Nanobody edits against an archaeal winged helix-turn-helix domain, round by round

The surface in question is on a small winged helix-turn-helix domain from Archaea, a fold best known for binding DNA. The binder, a nanobody, covers a loop running from G15 to W20, the helix just after it (I22, S26 and H27 matter most), and a patch of strand and loop around D51, D53, I55 and T57. That surface is mixed: greasy at P18, W20, I22 and I55, acidic at E16, E17, D51, D53 and E63. The binding effects described here are computed from modelled structures, as the structures themselves are, and nobody has tested them at the bench.

Target sequence: MKLTNEEILVIKGVGEEPGWIIGISSHINMNREEVERILQKFKELKLAQVDKDGIWTLTQKGEEIYTERF

Starting nanobody: QVKLEESGGGLVQAGGSLRLSCAASERTFSIRNMAWFRQAPGAEREFVAVIRWKSGSTYYADSVKGRFTISRDNAKVTVYLQMNNLKREDTAVYFCAVIVRRRSGGYYYYDYYWGQGTQVTVSS

Modelled complex:
């Protein structure tokens, strides 16, 4: 799977700071709207998931990408 | 399993301060972060603050920036929320949360746990 540099950074952000977009975006110093767009793409690709409280975590597939890179 | 015990809530006048505590009753090796949320009557639970356990980096909701401070005591596995200049809109049940990363058979996955909540009531 090919991911952009920004998408790889979002994988890092969720892997290191699972939780809410405000914390993730601040951790990786990326625009909140762009982080949200990428997270929604990751949800559709089953790389990330979000619960009813807005907590983002990596799926097993997303964790594999994170672990390979970081 | 991680158990969380909040304390420090109560009734306080507007402009006042409170300090909440949340202790993990069981030790955990893989805490990624701890956070505070709050829920006002009839509202959805909203994010307040988070601290990344390893680095101590903190992040806040815009509505509380400059008034609330999250901190931690690593040895006690405890997170704190210092709430200053409290306003009526801060009235809510405050919940502690912890996110842990676990490993099983070469896979990482995340669990999260909530406390039972502590009531903060700000009177005018």
């Amino acid at each position: 799977m090919k991911l952009t540099n920004e998408e790889i950074l979002v994988i890092k952000g969720v892997g290191e700071e699972p939780g809410w977009i405000i914390g993730i975006s601040s951790h990786i110093n990326m625009n909140r709207e762009e982080v949200e767009r990428i997270l929604q793409k990751f949800k559709e690709l089953k790389l990330a998931q979000v619960d009813k409280d807005g907590i983002w975590t990596l799926t097993q597939k997303g964790e594999e990408i994170y672990t390979e890179r970081f | 399993q991680v158990k969380l015990e909040e304390s420090g809530g109560g009734l306080v006048q507007a402009g006042g301060s409170l300090r909440l505590s949340c202790a993990a009753s069981e030790r955990t090796f893989s805490i990624r972060n701890m956070a505070w949320f709050r829920q006002a009557p009839g509202a959805e639970r909203e994010f307040v603050a988070v601290i990344r356990w390893k680095s101590g980096s903190t992040y806040y909701a815009d509505s509380v920036k400059g008034r609330f401070t999250i901190s931690r005591d690593n040895a006690k596995v405890t997170v704190y929320l210092q709430m200053n200049n409290l306003k009526r809109e801060d009235t809510a049940v405050y919940f502690c949360a912890v996110i842990v990363r676990r490993r099983s058979g070469g896979y990482y996955y995340y669990d999260y746990y909530w406390g039972q909540g502590t009531q903060v009531t700000v009177s005018s």

Numbering is sequential along each chain, not a standard antibody scheme. In the starting model, binder residues A35 and F37 sit against the target's W20, and F47 against I22. R32 and R52 work the acidic loop, Y59 covers S26, and I99, Y107, Y110 and Y112 come from CDR3, the longest loop. Each round changed two binder residues in the running best.

Round 1 made two replacements, I to L at position 99 and Y to F at position 112, both in CDR3. The double mutant should bind the target less avidly than the running best, so the starting design stayed. I99 had rested against P18, while Y112 touched D51 and I55 and hydrogen-bonded to D51. Phenylalanine has no hydroxyl, so it can't make that hydrogen bond, but leucine is the same size as isoleucine. The model didn't settle on a pose for the variant, so its new contacts are unknown and the blame can't be divided.

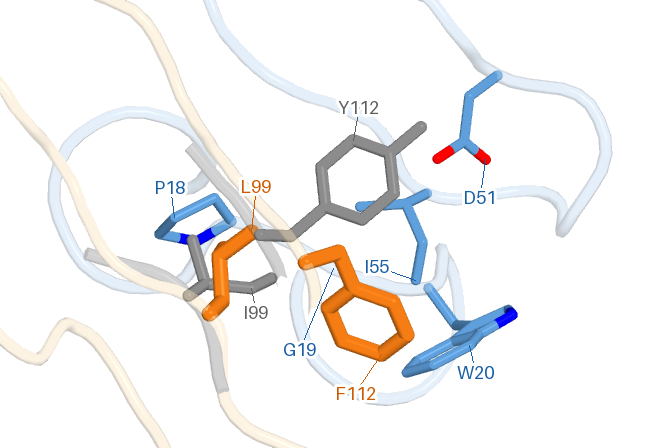
Close-up of I99L and Y112F near target residues P18, W20, D51 and I55, with the old side chains in gray, the new ones in orange and the target in blue. Only one of the repeated predictions is pictured each time, with dashes for its possible hydrogen bonds; the text counts only contacts that most of the models share.

Round 2 tried R to K at position 52 and Y to Q at position 59, both in CDR2. The pair is thought to leave this binder less able to bind the target, and the starting design was kept. R52 had formed a salt bridge with E17 and also touched H27; Y59 had lain against S26. Lysine keeps the positive charge, so charge alone doesn't account for the result. Glutamine swaps a large ring for a smaller, more polar chain, which may have cost some contact. Again the pose was unresolved.

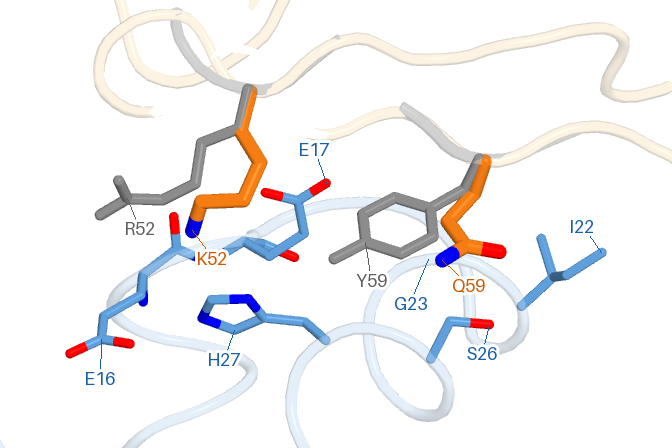
Close-up of R52K and Y59Q, laid onto the earlier design's pose, near target residues E17, S26 and H27.

Round 3 combined R to S at position 32 (CDR1) with Y to D at position 112. Introducing the two into the binder lowers its predicted affinity for the target, so the starting design stood. R32 had hydrogen-bonded to the backbone of E16 and leaned on P18, and serine is far too short to replace an arginine's reach. At 112, aspartate puts a negative charge where the old residue met D51, so repulsion is a fair guess. No reliable pose came out to check either idea.

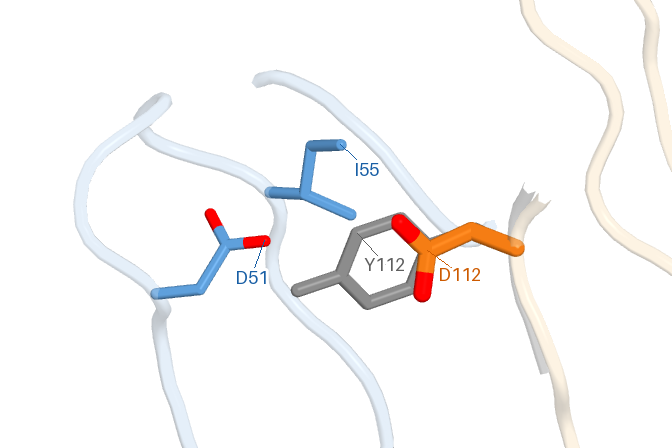
Close-up of Y112D, laid onto the earlier design's pose, near target residues D51 and I55.

Round 4 paired R to K at position 52 with I to V at position 99. Model output for the pair: impaired binding to the target. The starting design remained the running best. The old contacts were R52 with E17 and H27, and I99 with P18. Valine is slightly smaller than isoleucine, so it may have covered less of that greasy proline. The lysine came along in the same variant, though, and the model gave no dependable new contacts for either residue.

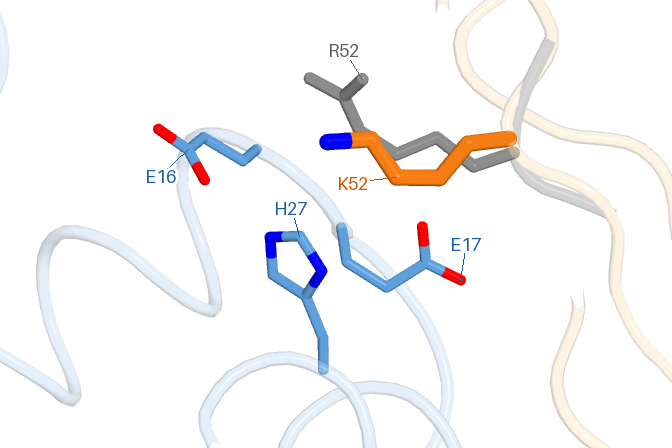
Close-up of R52K near target residues E16, E17 and H27.

Round 5 took R to H at position 32 together with Y to K at position 112. There is reason to expect that this pair makes binding to the target weaker, and the starting design was retained. Lysine at 112 has the opposite charge to D51, which sounds attractive on paper. But the old tyrosine also lay against I55, and a charged chain is a poor partner for a greasy one, which may be why the swap didn't help. Histidine at 32 is shorter than the arginine that had reached E16 and P18. The variant's own contacts couldn't be read.

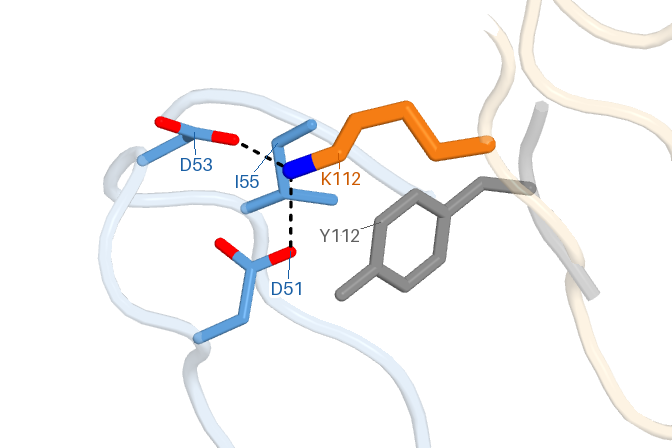
Close-up of Y112K near target residues D51, D53 and I55.

Round 6 made the replacements A to D at position 35 (CDR1) and Y to I at position 110 (CDR3). The double mutant should bind the target less avidly than the running best, which was still the starting design. A35 had sat against W20, and a charged aspartate probably suits that greasy indole badly. Y110 had been busier: it touched P18 and T57 and hydrogen-bonded to E63 and to the backbone of G15. Isoleucine can't make those side-chain hydrogen bonds and has no ring. The pose was uncertain, so the two effects can't be separated.

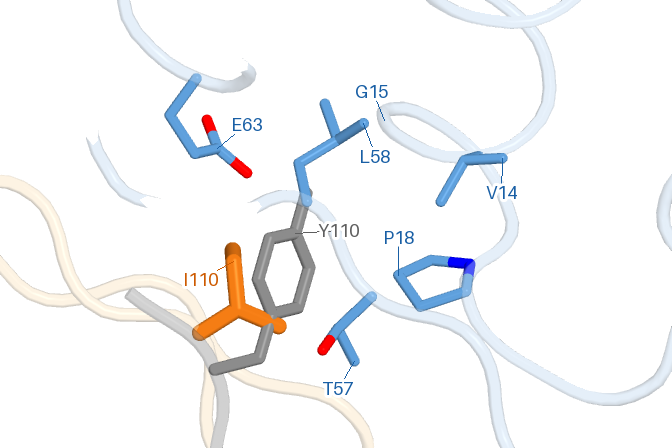
Close-up of Y110I near target residues G15, P18, T57 and E63.

Round 7 put R to H at position 32 alongside I to A at position 99. The pair is thought to leave this binder less able to bind the target, and the starting design carried on. R32 had served E16 and P18, and I99 had also pressed on P18, so both changes hit the same stretch of loop. Alanine is much smaller than isoleucine, and lost greasy surface is the simplest explanation. The model offered no trustworthy new contacts.

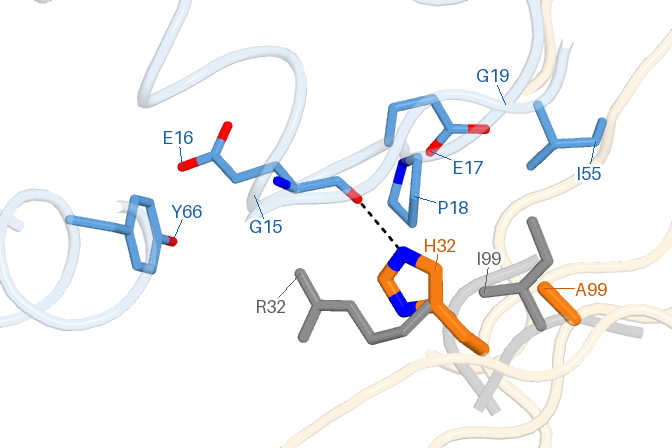
Close-up of R32H and I99A near target residues E16, E17, P18 and I55.

Round 8 changed Y to W at position 107 and Y to E at position 110. Introducing them into the binder lowers its predicted affinity for the target, leaving the starting design in place. Y107 had only touched Q60, whereas Y110 had hydrogen-bonded to E63. A glutamate at 110 brings a second negative charge towards E63, so repulsion probably contributed. What the tryptophan did is unknown, as the pose was unclear.

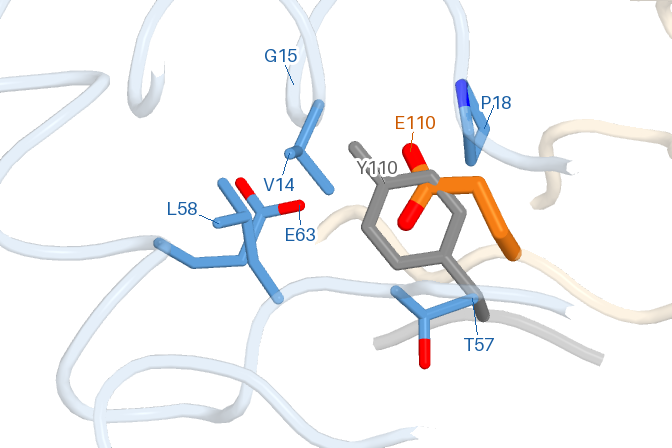
Close-up of Y110E near target residues G15, P18, T57 and E63.

Round 9 tried Y to F at position 108 and Y to D at position 112. Model output for the pair: impaired binding to the target, so the starting design stayed. Y108 had made only glancing contact with Q60 and E63. Y112 had held D51 and I55, and as in round 3 an aspartate there would set like charges near each other. That makes 112 the likelier culprit, though nothing in the unresolved pose proves it.

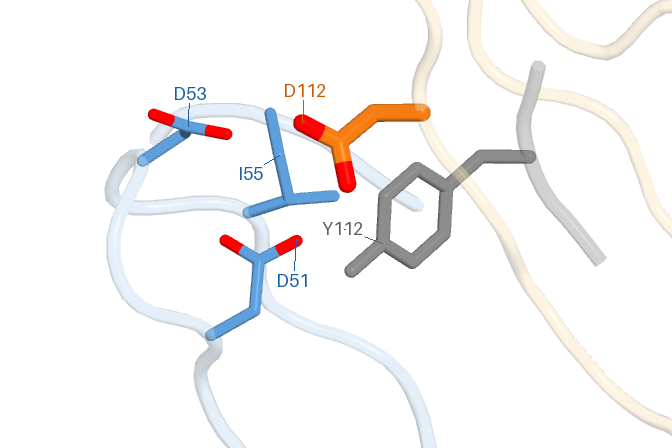
Close-up of Y112D near target residues D51, D53 and I55.

Round 10 went with Y to V at position 59 and Y to F at position 110. There is reason to expect that this pair makes binding to the target neither stronger nor weaker, and the starting design was kept. Phenylalanine at 110 keeps the ring but can't make the tyrosine's hydrogen bonds to E63 and the backbone of G15. Y59 had only S26 to lean on. The hydroxyl at 110 may therefore matter little, unless the valine made up for its loss; the pose was too uncertain to say.

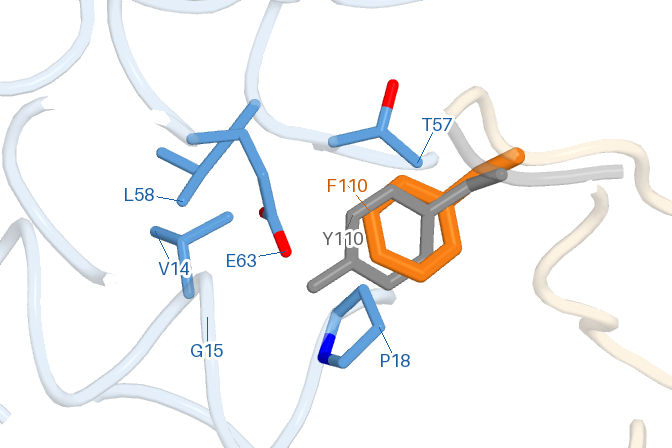
Close-up of Y110F near target residues G15, P18, T57 and E63.

Round 11 replaced R with Y at position 52 and Y with V at position 112. The double mutant should bind the target far more avidly than the running best, so it became the new one. R52 had paired with E17 and touched H27; Y52 still rests on E17 and hydrogen-bonds to the backbone of P18. V112 gives up D51 but keeps I55, where a small greasy chain is a natural fit. Nearby, F37 now touches D53 and R45 forms a salt bridge with it, although R45 also sits close to K52, a like charge. The two replacements came together, so neither can claim the gain alone.

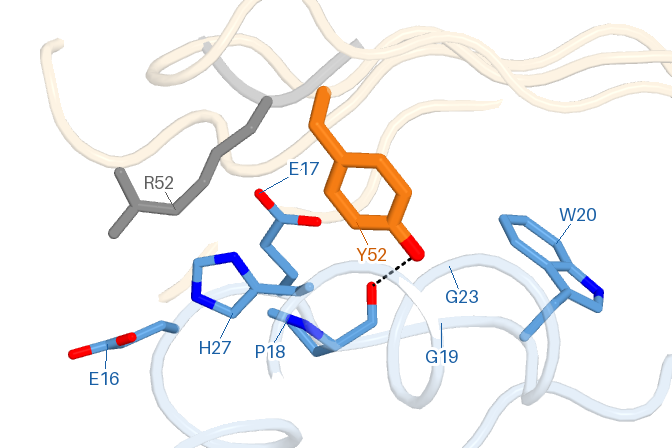
Close-up of R52Y near target residues E17, P18, G23 and H27.

Round 12, built on that new design, made V to W at position 50 (CDR2) and Y to S at position 108. The pair is thought to leave this binder far less able to bind the target, so the round 11 design stayed. V50 had sat against W20. Y108 had touched E63, and its backbone had hydrogen-bonded to Q60. Tryptophan is much bulkier than valine and may simply not fit, while serine is too small to cover what tyrosine did. No firm pose was available to weigh one against the other.

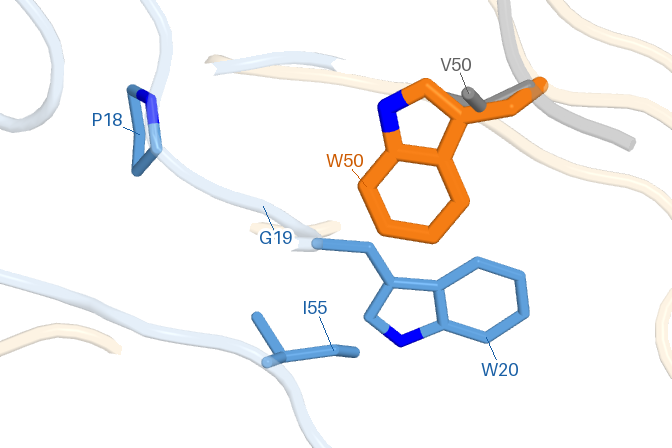
Close-up of V50W near target residues P18, G19, W20 and I55.

Round 13 tested Y to M at position 108 and Y to L at position 110. Introducing them into the binder lowers its predicted affinity for the target, and the round 11 design was kept. This time the new contacts were readable. M108 held nothing steadily, and L110 kept P18 but lost T57, L58 and the hydrogen bond to E63. The binder also shifted: R32 swapped the backbone of G15 for that of P18, and N33 lost its own hydrogen bond to P18's backbone. New contacts from A97 to W20 and from W114 to D53 evidently didn't make up for it in the model.

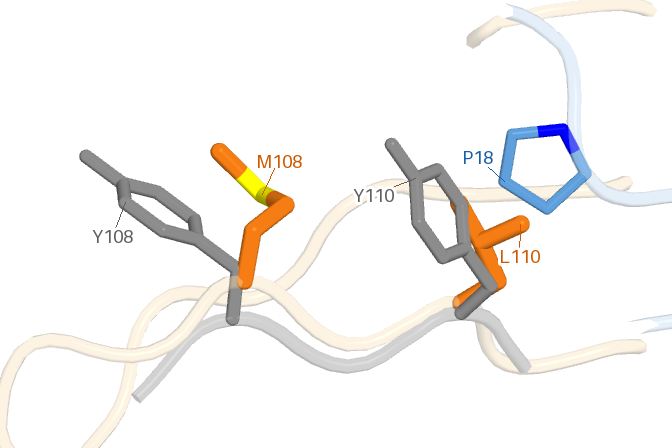
Close-up of Y108M and Y110L near target residue P18, with the old binder laid onto the new pose.

Round 14 made N to Q at position 33 (CDR1) and S to I at position 104 (CDR3). Model output for the pair: far better binding to the target, and it became the running best. Oddly, the replaced residues explain little. Q33 hydrogen-bonds to the backbone of P18 just as N33 did, and position 104 has no steady target contact before or after. What changed was the pose. R32 left G15 and P18 for a salt bridge with E17, a sensible match of opposite charges, and Y52 gained a hydrogen bond to the backbone of G23. F37 lost D53. Why these two replacements would cause the shift isn't clear from the contacts.

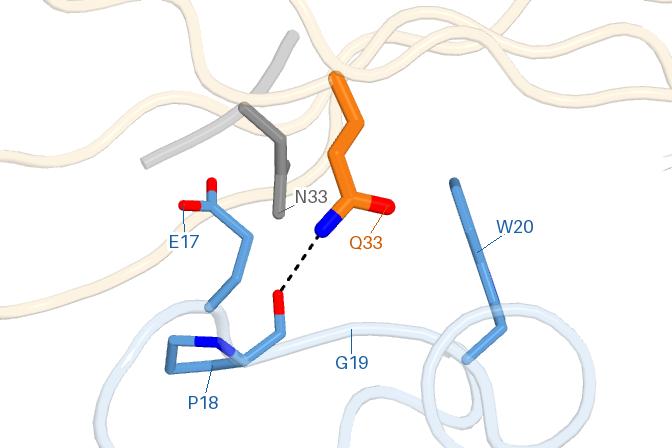
Close-up of N33Q near target residues E17, P18, G19 and W20.

Round 15 put Y to R at position 59 and Y to H at position 110 into the round 14 design. There is reason to expect that this pair makes binding to the target much weaker, so that design stayed. By now Y59 touched S26 and H27 and hydrogen-bonded to H27, while Y110 lay on P18 and T57. Arginine brings a positive charge next to a histidine that can itself be positive, and histidine at 110 is smaller and more polar than tyrosine. Either could have hurt, and the pose was unresolved.

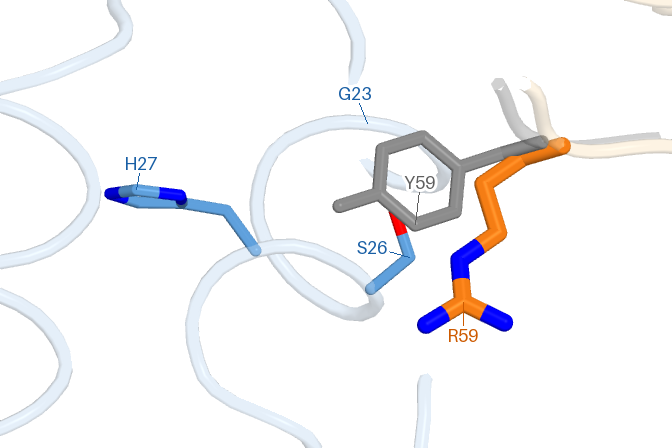
Close-up of Y59R near target residues G23, S26 and H27.

Round 16 changed S to P at position 57 (CDR2) and I to L at position 99. The double mutant should bind the target more avidly than the running best, and it took over. S57 had no steady target contact, while P57 lies against H27, adding some nonpolar cover. L99 touches W20 and I55 exactly as I99 had. V50 regained W20 and W114 regained D53 as well. The new proline contact is the most visible difference, but the leucine can't be ruled out as a contributor.

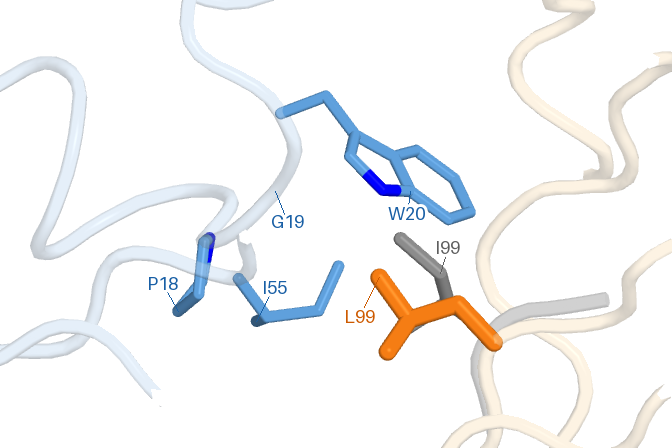
Close-up of I99L near target residues P18, G19, W20 and I55.

That round 16 design finished as the overall best, predicted to bind far better than the start. It carries N33Q, R52Y, S57P, I99L, S104I and Y112V.

Final nanobody: QVKLEESGGGLVQAGGSLRLSCAASERTFSIRQMAWFRQAPGAEREFVAVIYWKSGPTYYADSVKGRFTISRDNAKVTVYLQMNNLKREDTAVYFCAVLVRRRIGGYYYYDVYWGQGTQVTVSS

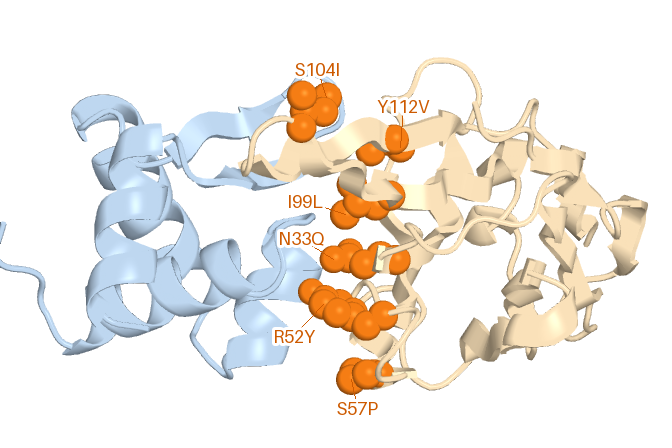
The whole final complex, with the target in pale blue, the binder in pale orange and the side chains that differ from the start as orange spheres.

So what does this target want from a binder? The predictions favor a greasy center around W20, covered in the final model by A35, F37, V50, A97, L99 and V112, with F47 on I22. Small or medium nonpolar side chains suit most of those spots. The variants with aspartate at 35 or tryptophan at 50 did badly, though each had a partner change. At 112, valine appeared in a much improved pair, while aspartate (twice), lysine and phenylalanine all sat in worse ones, so avoid charge there. At 99, keep the bulk of leucine or isoleucine: the valine and alanine pairs lost, and leucine itself appeared in one losing pair and one winning pair.

On the helix side, the predictions favor tyrosine at 52, against E17, G23 and H27, and at 59, against G23, S26 and H27. Lysine at 52 was in two losing pairs. At 59, glutamine and arginine were in losing pairs, while valine was in a neutral one. Proline at 57 looks useful against H27.

At 110, a large aromatic ring over P18 and T57 looks best. Phenylalanine came out even, while isoleucine, leucine, glutamate and histidine were all in losing pairs. Keep arginine at 32, which ends up paired with E17; serine and histidine there were in variants that fell behind. Glutamine at 33 holds the backbone of P18, as asparagine did earlier. Above all, avoid negative charge facing D51 or E63, and remember that nearly every lesson here comes from paired changes, so single replacements would be the test to run next.